The starting design is a nanobody that sits against a bacterial transposon-transfer assisting protein, or possibly one domain of it.

Target sequence: MNTFTNDEINLMCIYTTGTKDGLTDALTAMREYLEPEETELRDLTDSVLEKLEALSDEDFAKLELFPDFDE

Starting nanobody: QVQLQESGGGLVQAGGSLRLSCAASGYASSIDWMGWYRQAPGKEREFVAAINRLGNTNYADSVKGRFTISRDNAKNTVYLQMNSLKPEDTAVYYCAAITYINLRRQAYWGQGTQVTVSS

Modelled complex:
């Protein structure tokens, strides 16, 4: 079972395109434009990318990466 | 702060169509997700559709194939095209938006627009 932190879930919600590969591509592209001092966001992004690589497409689909506007 | 203003509601016969709009102002360029919820009298508010700034959409099962959400990022506006309307679609429709400034989720709600579908 792969566990994402709240910050990781929020980052994924921002960049999701609906598939694991699409999210991976979007995060990778964003990472390329980070300023050198944005080390925390870079580290968070790298953590998500590593966890996504280990996650099956089936388990990815279970994440429900759209926000609940009520919460 | 983000302010949301809905428009396009009204009275329509079953089988008809309406298009809702929601314009965002204030810090609207920071909006990551926009969407629509609805609330019928005596019922809980329910999710209808949402779209993020990359165009990824999600729909409630009850509206799939009949409703289409779209977004104009330059105008900070979301649209809901509602086709093949049924009396059970009658509700107040609320625009909603989510920002993730500093990865902190904040939700904003409009005042609602009435949609009434007569049989």

Numbering runs sequentially along each chain rather than by an antibody scheme, and residues are the binder's unless marked as the target's. All structures and outcomes here are computed, and none has been checked by experiment.

In CDR1, W33 hydrogen-bonds to the backbone of target C13 and lies against target F66, P67 and F69. Y37, A50, A96, I98 and W109 also gather around target F69. CDR2 follows target Y15 to T17, while CDR3 reaches both the target's helix from D7 to I14 and its acidic tail. This design is the first baseline.

What does W33V+N52T do?

Prediction: Computed affinity falls sharply. Besides shrinking W33, this pair replaces N52 of CDR2, which hydrogen-bonds to the backbone of target T16. No reliable pose emerges, though the shorter side chains may simply fail to reach their partners.

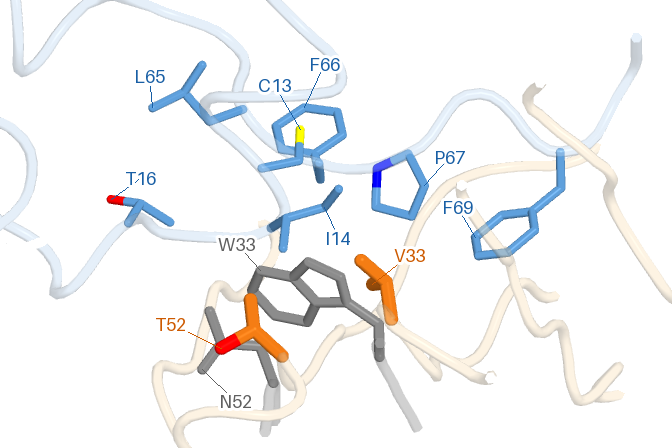
W33V+N52T near target C13, T16 and F69, with old side chains gray, new ones orange and target residues blue. The close-ups each come from a single predicted structure, whose polar contacts are dashed; the discussion ignores those that don't recur across predictions.

How does D32Y+N56R fare?

Prediction: The pair is expected to be very damaging. In the baseline, D32 of CDR1 touches target I14, and N56 of CDR2 touches target T17. Both replacements are larger, so crowding is possible, but the modelled complex is too uncertain to show it.

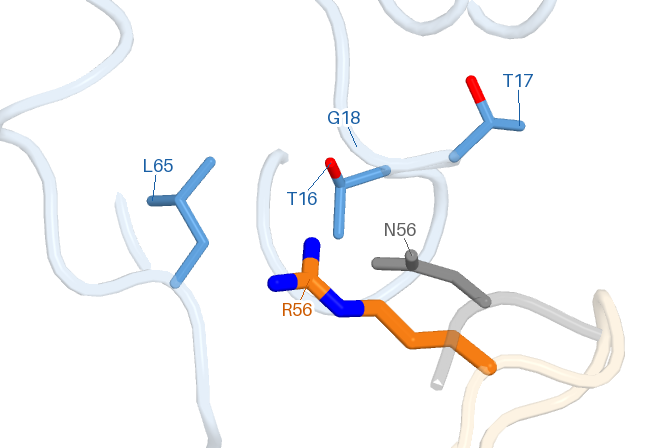
N56R beside target T16, T17 and G18.

What follows from D32S+Y100S?

Prediction: Modelled affinity drops steeply, and the binder has no dependable placement. Y100 in CDR3 covers target N10, C13 and I14, a surface serine probably cannot span. Its effect cannot be separated here from that of D32S.

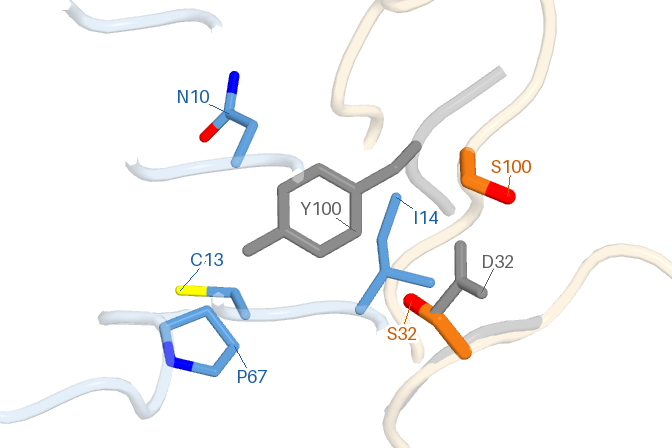
D32S+Y100S laid onto the baseline's pose, near target N10, C13 and I14.

What about G35Y+R105E?

Prediction: This design is predicted to be severely damaging. G35 in CDR1 only grazes target F69, while R105 in CDR3 hydrogen-bonds to the backbone of target D68 and E71. The new pose is unresolved, but glutamate could repel the acidic tail, and tyrosine may not fit where glycine sits.

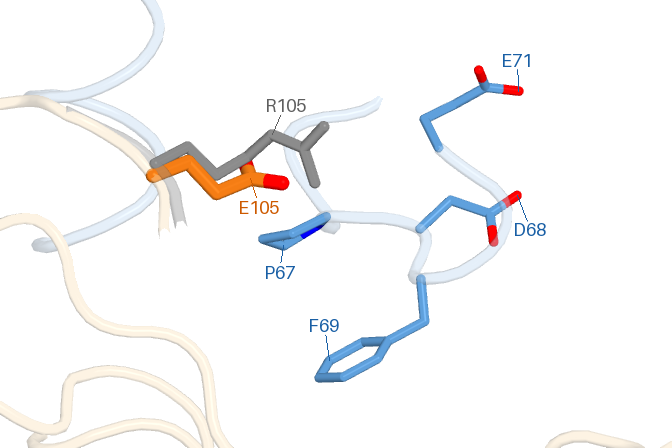
R105E beside target D68, F69 and E71.

How does CDR3 respond to I98V+L103I?

Prediction: Expected affinity falls. V98 still meets target P67 and F69. I103 keeps the backbone hydrogen bond to target N10 and contact with target D7, but trades packing against target N10 and L11 for target L44. Elsewhere, W33 loses target F69 and W109 loses target D70. Shape seems to matter even among similar hydrophobic side chains.

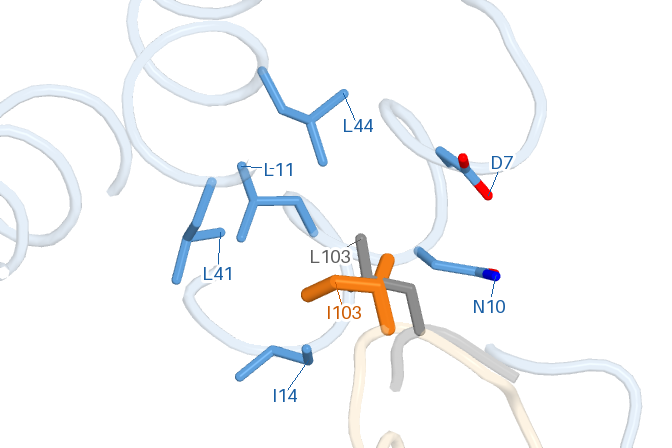
L103I among target D7, N10, L11 and L44.

Where does D32L+L54H lead?

Prediction: Computed affinity ends far below the baseline. The mutations put a branched hydrophobic group beside target I14 and replace the CDR2 leucine resting on target Y15 with a polar ring. Without a trustworthy pose, the cause stays open.

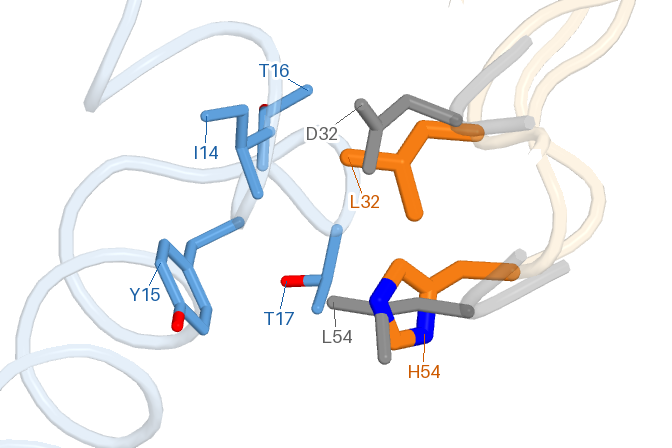
D32L+L54H near target I14, Y15 and T17.

What happens with W33Y+L103Y?

Prediction: The combination is modelled as damaging, and its placement is uncertain. Tyrosine may not reproduce the hydrogen-bond geometry of W33 at target C13, and may be too bulky where L103 meets target D7, N10 and L11.

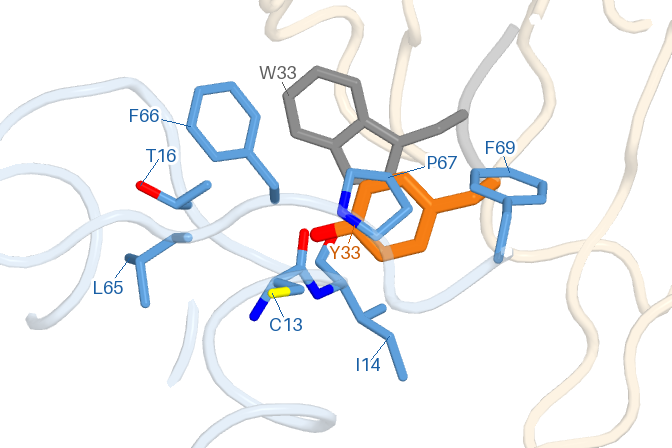
W33Y near target C13, F66, P67 and F69.

What does N56Y do?

Prediction: Modelled affinity rises. Where asparagine touches only target T17, tyrosine spreads across target T16, T17 and G18, and L54 also gains target T17. A flat ring plausibly suits this loop, where glycine leaves the backbone accessible. N56Y joins the baseline.

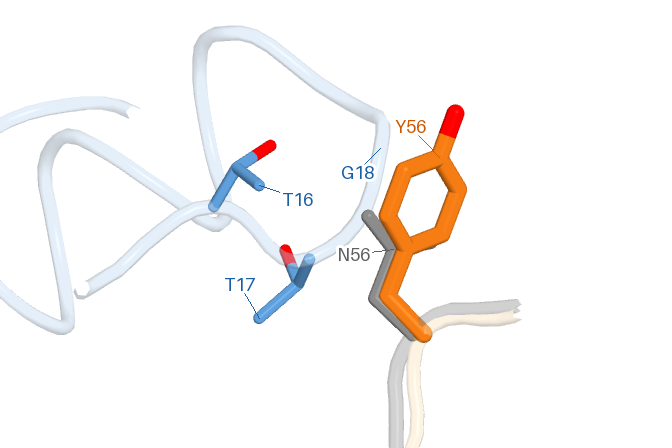
N56Y beside target T16, T17 and G18.

How does N52H+N58L fare in CDR2?

Prediction: It is expected to be highly damaging. H52 exchanges the hydrogen bond to the backbone of target T16 for bonds to target C13 and I14, while L58 retains contact with target F66. Although R53 gains a bond to target I14, W33 loses target F66 and F69. The new bonds may come at the expense of aromatic packing.

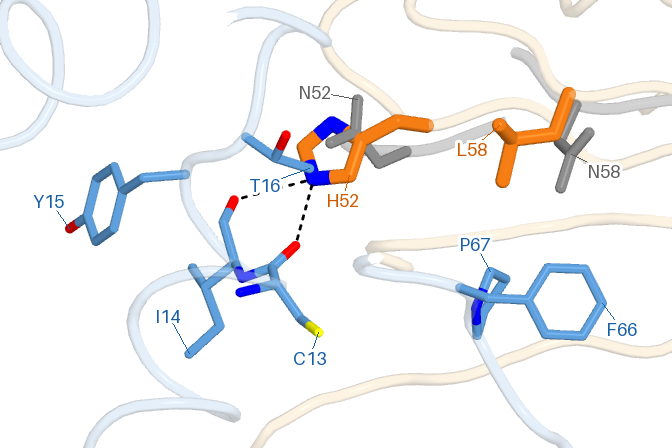
N52H+N58L near target C13, I14, T16 and F66.

What about D32S alone?

Prediction: The mutation is predicted to be advantageous. Aspartate rests against target I14, whereas serine only brushes target C13 and I14, and Y100 loses target C13. These contacts do not explain the gain, though removing a charge beside a hydrophobic residue may help. D32S is carried forward, which casts suspicion on Y100S in the earlier pair.

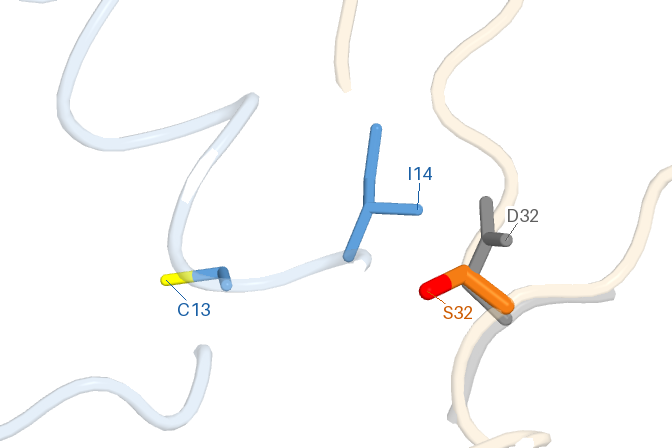
D32S beside target C13 and I14.

What follows from I31V+L54M?

Prediction: Computed affinity rises. Position 31 in CDR1 makes no lasting target contact with either side chain. M54 keeps target Y15 and T17 and adds target T16, so flexible methionine may be contributing, but neither mutation is tested alone. Both enter the baseline.

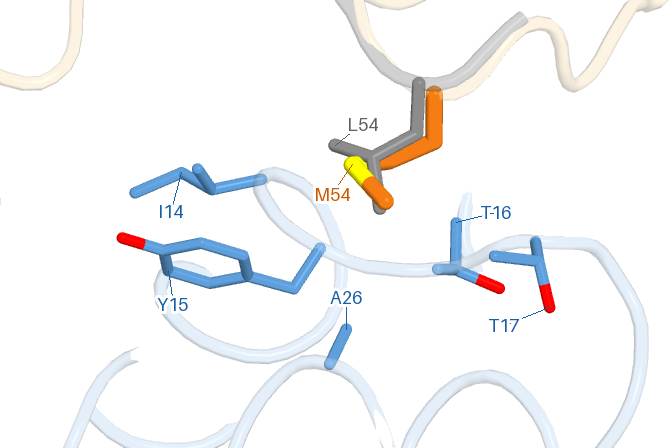
L54M near target Y15, T16 and T17.

How is A96K received in CDR3?

Prediction: Expected affinity declines. Lysine still touches target F69, but W33 and A50 lose that ring, and framework R45 loses a salt bridge to target D70. Added contacts at I98 and Y100 do not compensate. A long, charged side chain probably disturbs the pocket around target F69.

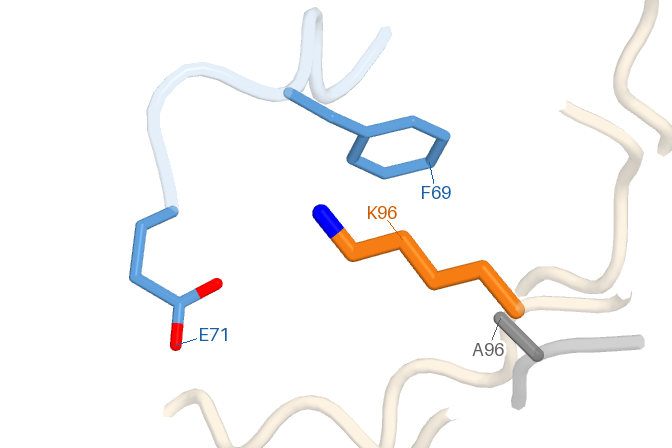
A96K beside target F69 and E71.

What does W33V do by itself?

Prediction: It is modelled as severely damaging. Valine retains target P67 and F69 but loses target F66 and the hydrogen bond to target C13, which its side chain cannot form. S32 and N52 pick up target I14, while L103 loses its hold on target D7 and N10. The large indole appears to tie the target's helix and tail into one binding surface.

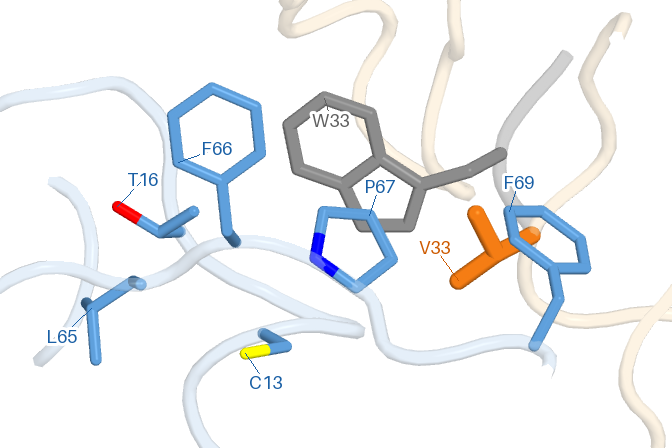
W33V near target C13, F66, P67 and F69.

Where does S32I lead?

Prediction: Modelled affinity falls a long way. Isoleucine presses against target I14, which serine only skims, so no lost contact explains the result. Together with the earlier variants, this suggests that position 32 prefers a small, neutral side chain.

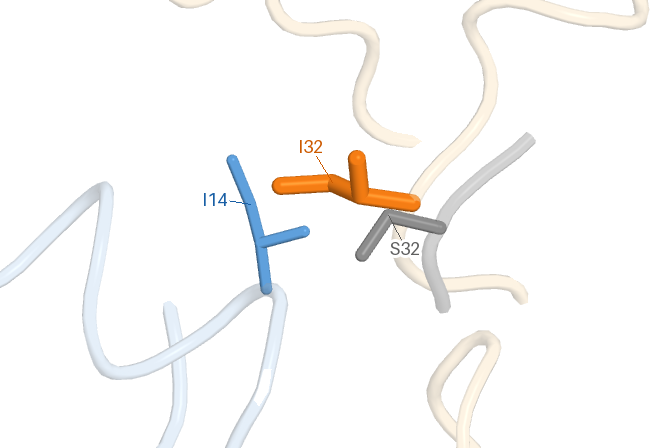
S32I beside target I14.

What happens with M54Y?

Prediction: The swap is predicted to be damaging. Tyrosine keeps target Y15 and T17 but loses target T16. F47 and A50 also part from target F66, and N52 loses a hydrogen bond to target C13. A rigid ring may follow this surface less well than methionine.

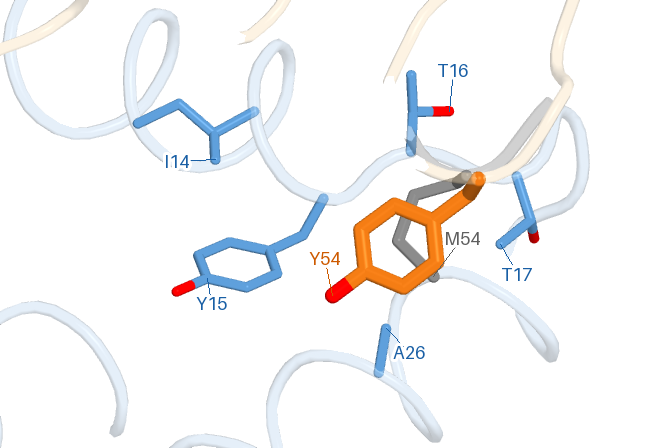
M54Y near target Y15, T16 and T17.

How does Y56F compare?

Prediction: It is tolerated, with computed affinity about unchanged. Phenylalanine covers target T16, T17 and G18 as tyrosine does, suggesting that the ring matters more than the hydroxyl. I98 gains target P67, while F47 and A50 lose target F66. The baseline keeps Y56.

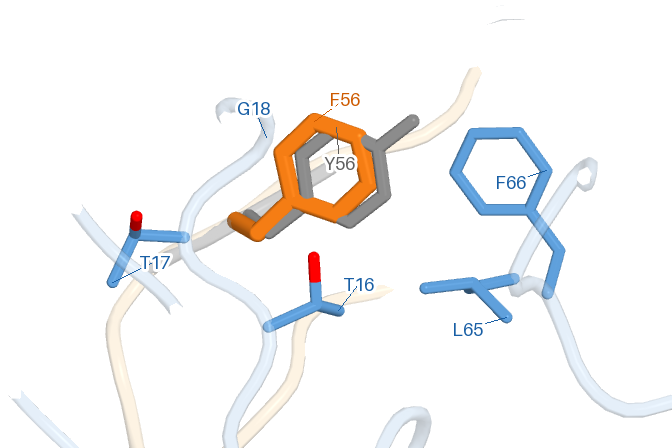
Y56F beside target T16, T17 and G18.

What about M54V?

Prediction: Expected affinity falls sharply. Valine loses target Y15 and scarcely reaches target T16 and T17, probably because it is too short. N52 also loses its bond to target C13, and R105 its packing against target E71. M54 stays.

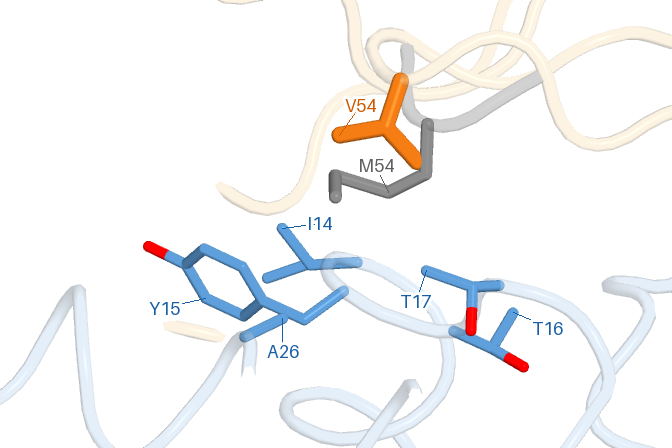
M54V near target Y15, T16 and T17.

The best design overall carries I31V+D32S+L54M+N56Y, with a confidently modelled interface and predicted affinity far above that of the start.

Final sequence: QVQLQESGGGLVQAGGSLRLSCAASGYASSVSWMGWYRQAPGKEREFVAAINRMGYTNYADSVKGRFTISRDNAKNTVYLQMNSLKPEDTAVYYCAAITYINLRRQAYWGQGTQVTVSS

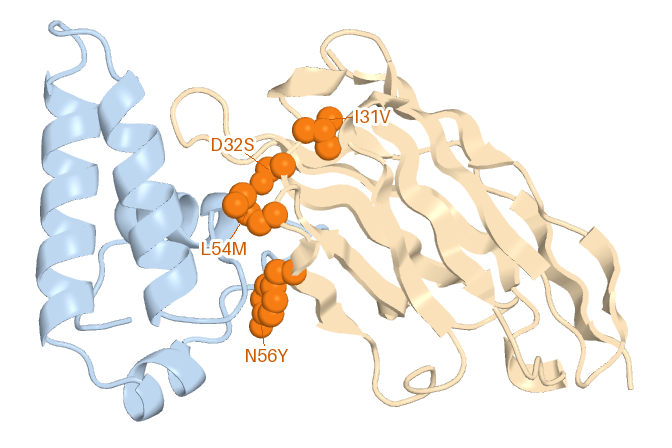
The final complex, with the target pale blue, the binder pale orange and the side chains of I31V+D32S+L54M+N56Y as orange spheres.

Against this target, the predictions favor tryptophan at 33, bridging the backbone of target C13 and target F66, P67 and F69. They favor a largely hydrophobic pocket around target F69, lined by Y37, A50, A96, I98 and W109, with R45 and R105 pairing with target D70 and E71. Along target Y15 to G18, they prefer long, flexible methionine at 54 and an aromatic ring at 56, and beside target I14, a small serine at 32. N52, Y100 and L103 seem worth keeping, although they are only changed in pairs. The changes to avoid are shrinking W33, adding bulk at 32, putting a short side chain or a large ring at 54, placing lysine at 96 and, less certainly, bringing negative charge near the target's acidic tail.